# Substitutions in a minibinder against a MarR family regulator

The target is a DNA-binding transcriptional regulator of the MarR family, from Actinomycetes. The site considered here is mostly helical, with adjoining loops, and mixes hydrophobic and polar side chains.

Target sequence: MVADELRAAIQRSTLRFIAGVVLHNHAVAQRVGLGASDSQLISLLNLHGPLTPGRLADMTGLTTGTVTGVIDRLERAGFVRRERDTTDRRKVLVTPVPEAMATLADHYRHHGELLEAVLSTRDETQLRVIAAFLADLTDPDAGALVAPPPSAGGRGSGTGSSNGS

Starting binder, 70 residues: SMKDYLLILLQYMLPTTTNPKEKEIIERNIRIVEESDEDDEESEDKFQKIFIFIIKYFRRNQFGFFLASQ

Computed backbone of the complex, before any changes:
Amino acid sequence: MVADELRAAIQRSTLRFIAGVVLHNHAVAQRVGLGASDSQLISLLNLHGPLTPGRLADMTGLTTGTVTGVIDRLERAGFVRRERDTTDRRKVLVTPVPEAMATLADHYRHHGELLEAVLSTRDETQLRVIAAFLADLTDPDAGALVAPPPSAGGRGSGTGSSNGS
Amino acid sequence: SMKDYLLILLQYMLPTTTNPKEKEIIERNIRIVEESDEDDEESEDKFQKIFIFIIKYFRRNQFGFFLASQ
């Protein structure tokens, strides 16, 4: 009974935290003039470093034309620039502009300060428990603990395009 | 409430998702949450499954968190 109440409270607080960050991301995007596709490309570039327009299209599922339009808009706004690849001058890399990324990061400074303030009230035992929980929750390999069912993507001739409900 | 936070996140995910199959799953989960009663035991199980779906979504998609932390 008490353990069930604690688990529910943790789940609610986790969702509340995520929702708060998500709403803040939306507010930042609106303030700086970014749409959803704009933010998606910036996030990929911030995470992976410079990428080609083709790679960005593959990763997002957007058409090449849509990706090019987003890149043009971001370049005009100062968030990215196109550079030639030093190893293959025929390739164009979309590179995040470091100063623009730093300016975006400033919108999250308060979140970092709040996290540090909250952590500073914990002793080592409490920090170990919190760290283990977050590591398990965010670990890509933790799929075995909370993984979806194995994919049923059979090989066979699954290319039929019939309309089915 | 749990229901409110689930809806906020699912509704945020919908316009940022380009995969048609994922969009369909998100839309279905929104309907499940909207039609469910928070106080029902059956709803708790559904909400937990949707919670796990949301966590996996953010793990995989890595949307634009521009935190300054190292």

All structures and changes in binding described here came from computation, not experiment. The starting design had no reliable pose on the target. Each variant was made from, and compared with, the best design up to that point, called the parent.

## 1. L9V and G64L

With L9V in the binder's first helix and G64L in its C-terminal loop, computed binding went up. A credible pose emerged, with Val9 against the target's Ile18 and Ala19, while Leu64 made no consistent contact. The smaller valine may fit this hydrophobic patch better than leucine, but the two substitutions could not be separated. Both were carried forward.

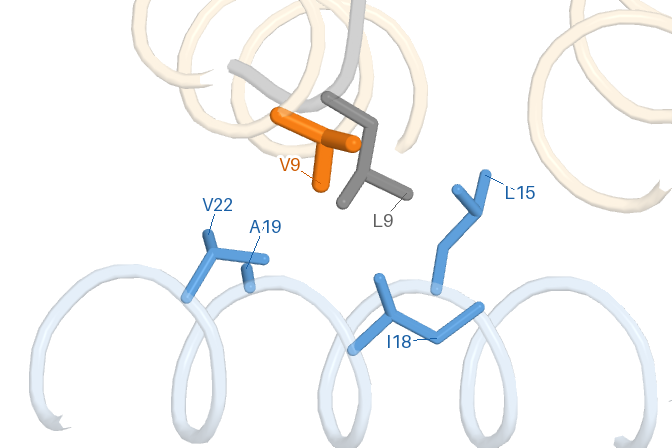
L9V near the target's Leu15, Ile18, Ala19 and Val22, with the old side chain gray, the new one orange and target residues blue. Each close-up shows one of several predicted models, with close polar atoms joined by dashes; some don't hold up in repeat predictions, and the text doesn't count them.

## 2. L67M

L67M left computed binding about level, and the parent stayed. Neither side chain held a steady target contact from this loop position. Elsewhere the binder's Arg59 picked up the target's Ala142, to no evident benefit.

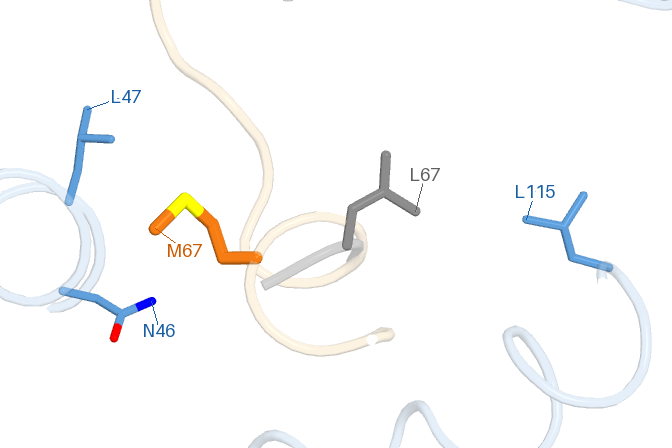
L67M with the target's Asn46, Leu47 and Leu115.

## 3. Y5D

Y5D, in the first helix, scored about the same as the parent and was not kept. Tyr5 had lain against the target's Leu15, Arg16 and Ala19; aspartate still touched Leu15 and Ala19 and formed a salt bridge with Arg16. The pose shifted, however, and the binder's Met2 and Thr16 lost the target's Arg12 and Ala36, respectively. Gains and losses may have cancelled.

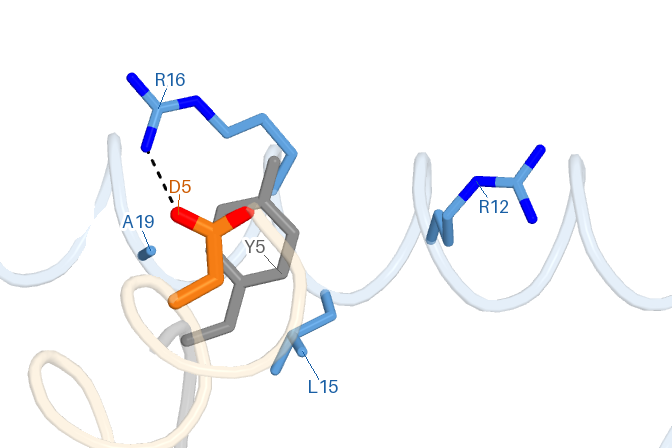
Y5D with the target's Arg12, Leu15, Arg16 and Ala19.

## 4. V9T

Computed binding went down with V9T, and the binder no longer docked convincingly. Threonine is nearly valine's shape but replaces a methyl with a hydroxyl. Burying that polar group against the target's Ile18 and Ala19 was probably costly, so Val9 stayed.

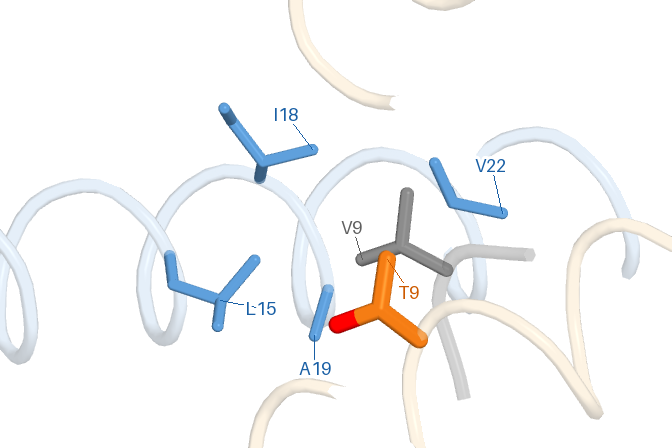
V9T with the target's Leu15, Ile18, Ala19 and Val22.

## 5. T16S

T16S made little difference to predicted binding and was set aside. Thr16, in the first helix, had rested on the target's Ala36, whereas serine, a methyl shorter, only grazed Ala36 and Gln40. The binder's Met2 also lost the target's Arg12. Neither contact seemed essential.

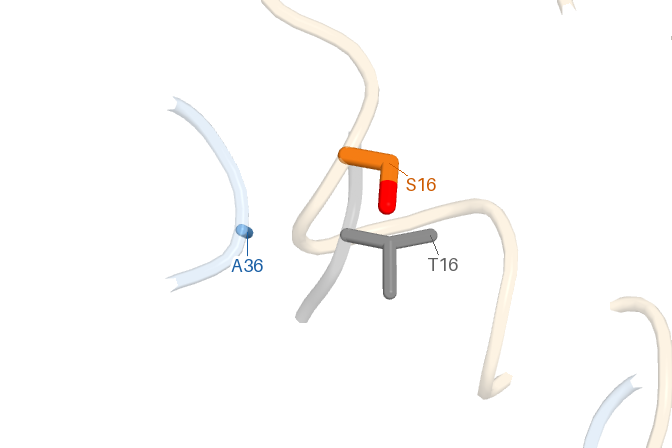
T16S beside the target's Ala36.

## 6. R59H and F66M

Together, R59H and F66M scored below the parent, with no dependable pose, and both were dropped. From the binder's third helix, Arg59 had packed against the target's Leu137, Thr138 and Leu145 and hydrogen-bonded to the Asp139 backbone. The binder's loop residue Phe66 had lain on the target's Tyr108. Histidine lacks arginine's reach and methionine has no ring, so either could have been responsible.

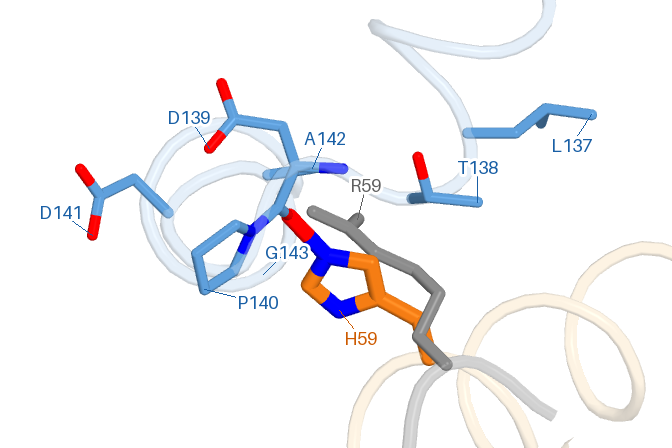
R59H with the target's residues from Leu137 to Gly143.

## 7. F65L

Predicted binding held steady with F65L, so the parent was retained. In the C-terminal loop, Phe65 had only brushed the target's Ser43, while leucine settled against Leu47. The new hydrophobic contact brought no clear advantage.

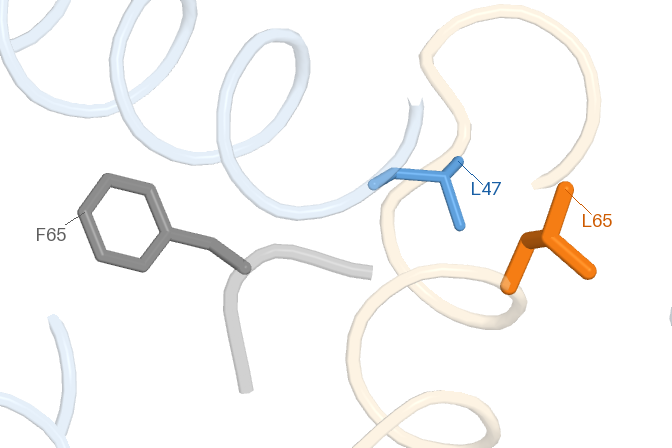
F65L near the target's Leu47, with the old binder superposed on the new pose.

## 8. I8A

I8A sent computed binding sharply down, and no reliable pose remained. Ile8, in the first helix, had packed against the target's Ala19 and Leu23. Alanine suits a helix well, so the likely cause was the loss of hydrophobic bulk over these residues. Ile8 was retained.

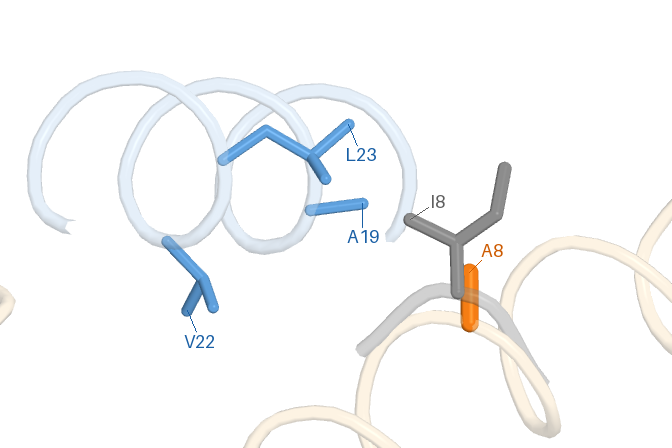
I8A with the target's Ala19, Val22 and Leu23.

## 9. F66L

F66L scored roughly level with the parent and was not adopted. The pose shifted, and leucine had no lasting contact to replace that of Phe66 with the target's Tyr108. The aromatic pairing was apparently dispensable, which cast some suspicion on R59H in variant 6.

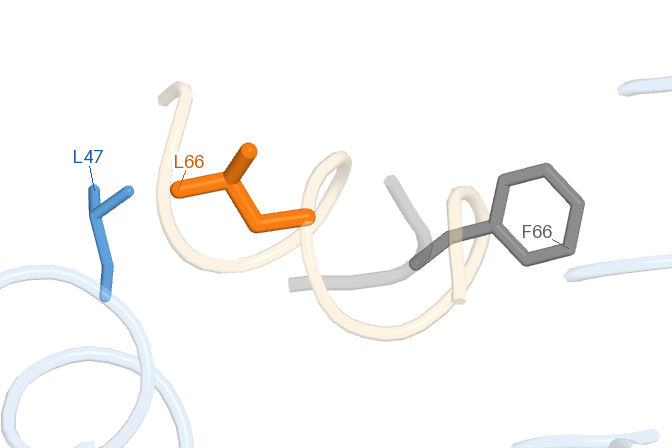
F66L near the target's Leu47, with the old binder superposed on the new pose.

## 10. N61W

With N61W, computed binding went down and the pose became uncertain, so the parent stayed. The binder's Asn61 had made no steady target contact, and lost contacts therefore did not explain the result. A bulky indole may have crowded the interface or altered the loop's conformation.

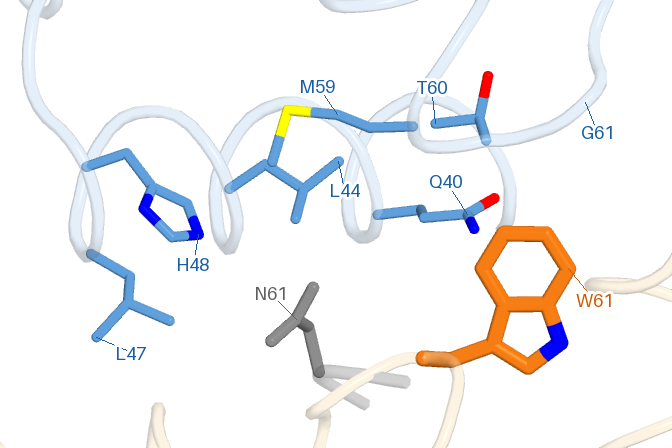
N61W with the target's Gln40, Leu44, Leu47, His48, Met59, Thr60 and Gly61.

## 11. T18N

T18N scored above the parent in predicted binding and was carried forward. Thr18, in the loop after the first helix, had packed against the target's Leu62. Asparagine kept that contact and added a hydrogen bond to the target's Thr60 backbone, probably because its amide reaches farther than threonine's hydroxyl. Elsewhere the binder's Phe65 gained the target's Phe17, while the binder's Thr16 left Ala36.

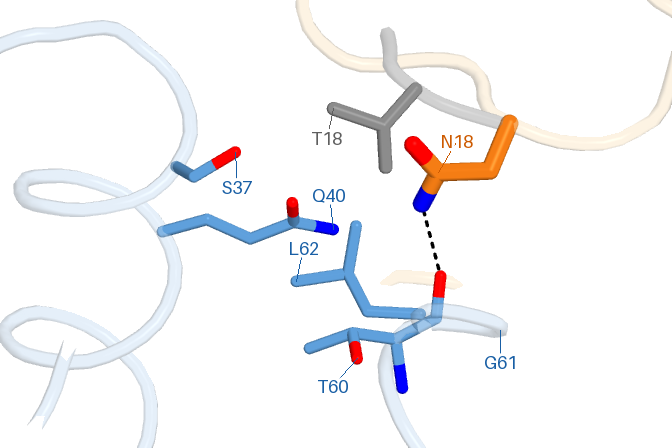
T18N with the target's Ser37, Gln40, Thr60, Gly61 and Leu62.

## 12. F63H

Computed binding went up with F63H, and this variant became the parent. In the C-terminal loop, Phe63 had merely skimmed the target's Gln40 and Ser43; histidine packed against Ser43 and Leu44 and made a main-chain hydrogen bond to Ser43. A smaller, more polar ring may suit this partly polar surface.

The pose also shifted, so the gain may have been spread along the loop. The binder's Gln62 hydrogen-bonded to the target's Thr138 backbone, the binder's Leu64 backbone bonded to the target's Asn25, and its Leu67 reached the target's Val28, although its Phe65 lost the target's Phe17.

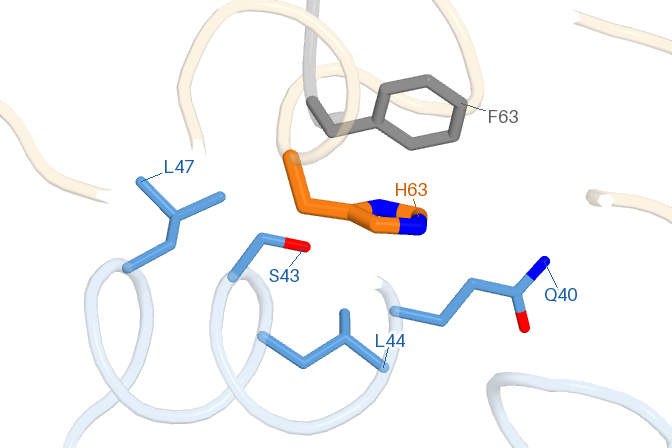
F63H with the target's Gln40, Ser43, Leu44 and Leu47.

## 13. Y5D

On this parent, Y5D lowered computed binding and was discarded. As in variant 3, aspartate formed a salt bridge with the target's Arg16 and still touched Leu15 and Ala19. This time the binder's Pro15, Leu64 and Leu67 lost their contacts with the target's Ala36, Asn25 and Val28, respectively. Tyrosine's broad ring may have helped hold the newer pose, so that the same substitution had a cost it had not shown before.

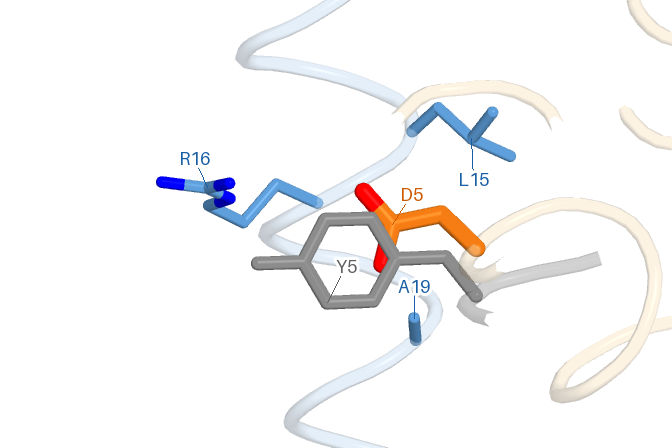
Y5D with the target's Leu15, Arg16 and Ala19.

## 14. M2E

M2E left predicted binding essentially unchanged and was not kept. At the start of the first helix, Met2 had packed against the target's Arg12 and Leu15. Glutamate only grazed these and Gln11, forming no salt bridge despite the nearby arginine. Farther away, the binder's Asn18 and Phe65 gained the target's Gln40 and Ile18, and its Pro15 lost Ala36.

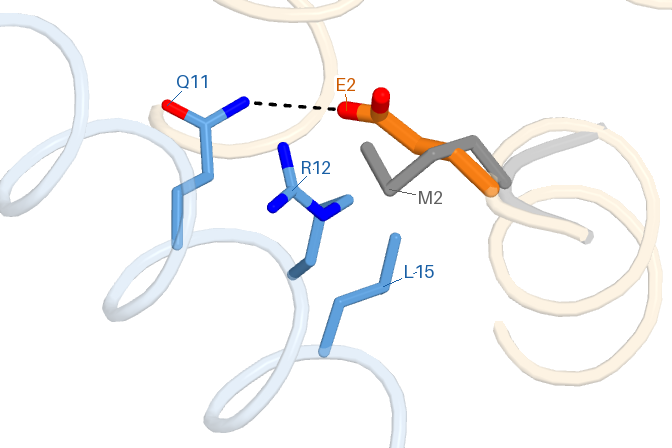
M2E with the target's Gln11, Arg12 and Leu15.

## 15. F66V

F66V scored on a par with the parent, which stayed. Packing on the target's Tyr108 gave way to a hydrogen bond from the Val66 backbone to the target's Ser43. The binder's Leu64 gained the target's Gln40, and the binder's Phe65 replaced its Phe58 on the target's Ile18. The loop seemed able to rearrange at little cost.

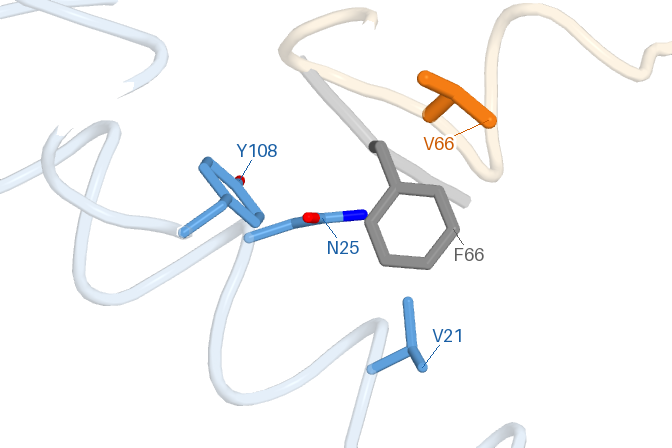
F66V with the target's Val21, Asn25 and Tyr108.

## 16. F66L

Computed binding barely moved with F66L, and the parent was kept. Like valine, leucine traded the target's Tyr108 for a main-chain bond to Ser43. The binder's Phe65 gained the target's Phe17, Ile18 and Val21, but the binder's Pro15, Phe58 and Leu64 each lost a contact. Position 66 again appeared not to need a ring.

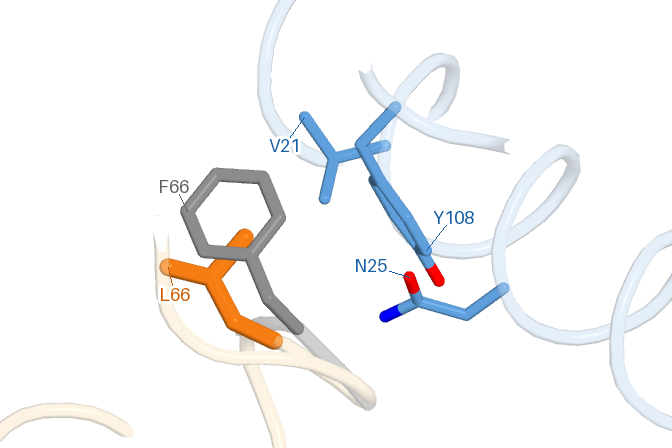
F66L with the target's Val21, Asn25 and Tyr108.

## 17. T16H

T16H raised computed binding and was carried forward. In the parent, the Thr16 backbone had hydrogen-bonded to the target's Gln40; histidine instead packed against Ala36, taking over from the binder's Pro15. The binder's Asn18 now bonded to Gln40 but left the target's Gly61, and the binder's Phe65 gained the target's Ile18.

Those Asn18 and Phe65 gains had appeared in variant 14 without benefit, which pointed to histidine itself. Its ring may cover Ala36 more fully than threonine or serine could.

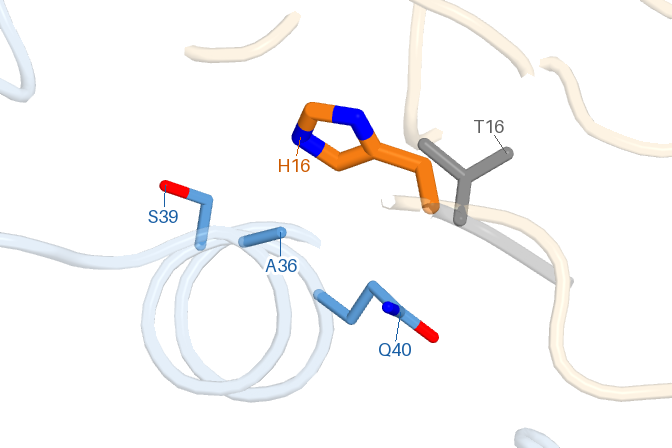
T16H with the target's Ala36, Ser39 and Gln40.

## 18. M2E

Repeated on the new parent, M2E again scored about the same and was not adopted. Glutamate gave up methionine's packing on the target's Arg12 and scarcely reached Leu15, while the binder's Arg59 gained a hydrogen bond to the target's Ala142 backbone. Position 2 looked peripheral.

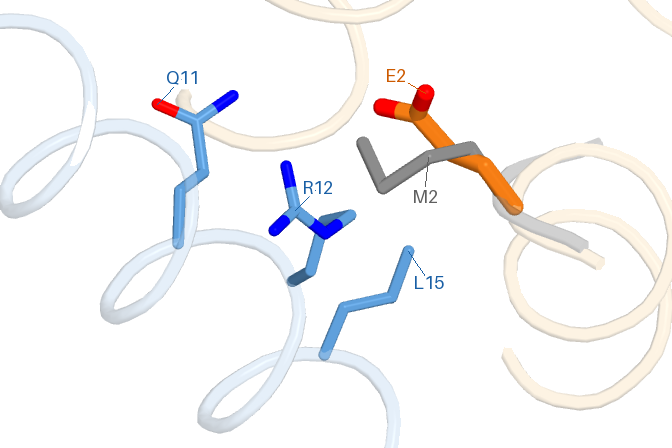
M2E with the target's Gln11, Arg12 and Leu15.

## 19. R59L

R59L scored below the parent in predicted binding, so arginine stayed. Arg59 had hydrogen-bonded to the target's Asp136 backbone and packed against Leu137 and Thr138. Leucine kept only Thr138, and the binder's Ile55 also lost Leu137. This stretch, where a target helix ends, probably favors a long, positively charged hydrogen-bond donor, which would also fit the result with histidine in variant 6.

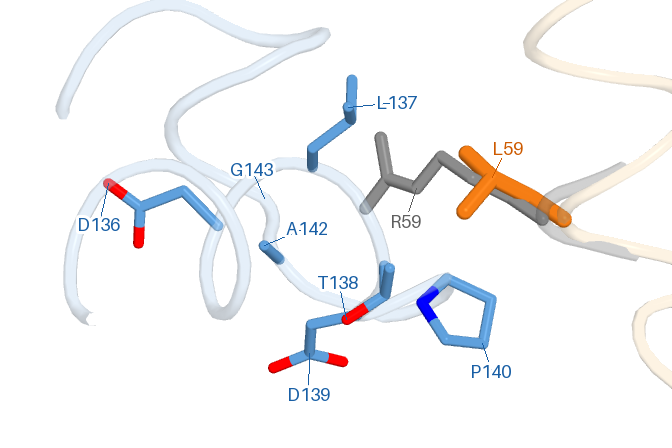
R59L with the target's Asp136, Leu137, Thr138, Asp139 and Pro140.

## What the predictions favor against this target

The best design was variant 17, carrying L9V, T16H, T18N, F63H and G64L. Its computed binding was far above that of the start, and its interface was modelled with confidence.

Final sequence: SMKDYLLIVLQYMLPHTNNPKEKEIIERNIRIVEESDEDDEESEDKFQKIFIFIIKYFRRNQHLFFLASQ

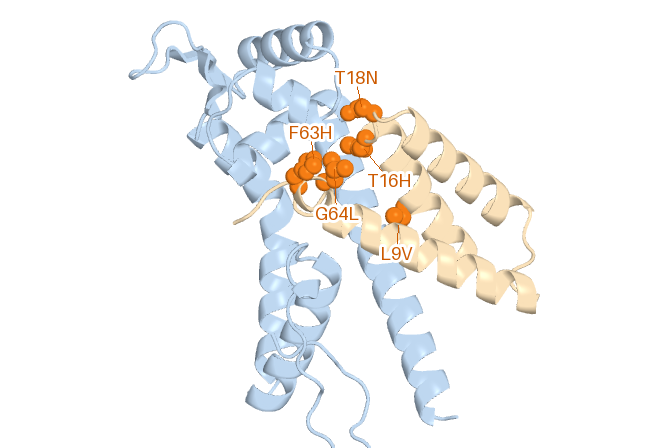
The final complex, with the target pale blue, the binder pale orange and side chains that differ from the start as orange spheres.

The predictions favored hydrophobic coverage of the target helix bearing Leu15, Ile18, Ala19, Val22 and Leu23. The binder supplied this with a tyrosine ring at position 5, a bulky aliphatic residue at 8 and a compact, nonpolar valine at 9. Its Leu6, Tyr12, Phe51, Phe58 and Phe65 also lay along that helix, though the first four were never varied and position 65 had tolerated leucine in an earlier pose.

Around this core, the models preferred polar side chains that could also pack: histidine at 16 over the target's Ala36, asparagine at 18 bonding to the target's Gln40 and Thr60 backbone, histidine at 63 against the target's Ser43 and Leu44, and arginine at 59 reaching the target's Asp136 backbone. Binder positions 2, 66 and 67 accepted the single substitutions tried without gain.

The predictions argued against shrinking position 8, putting a hydroxyl at 9, shortening Arg59 or placing tryptophan at 61. They also gave no reason to add acidic residues opposite the target's arginines: even a salt bridge to Arg16 never improved on the packing of the binder's Tyr5.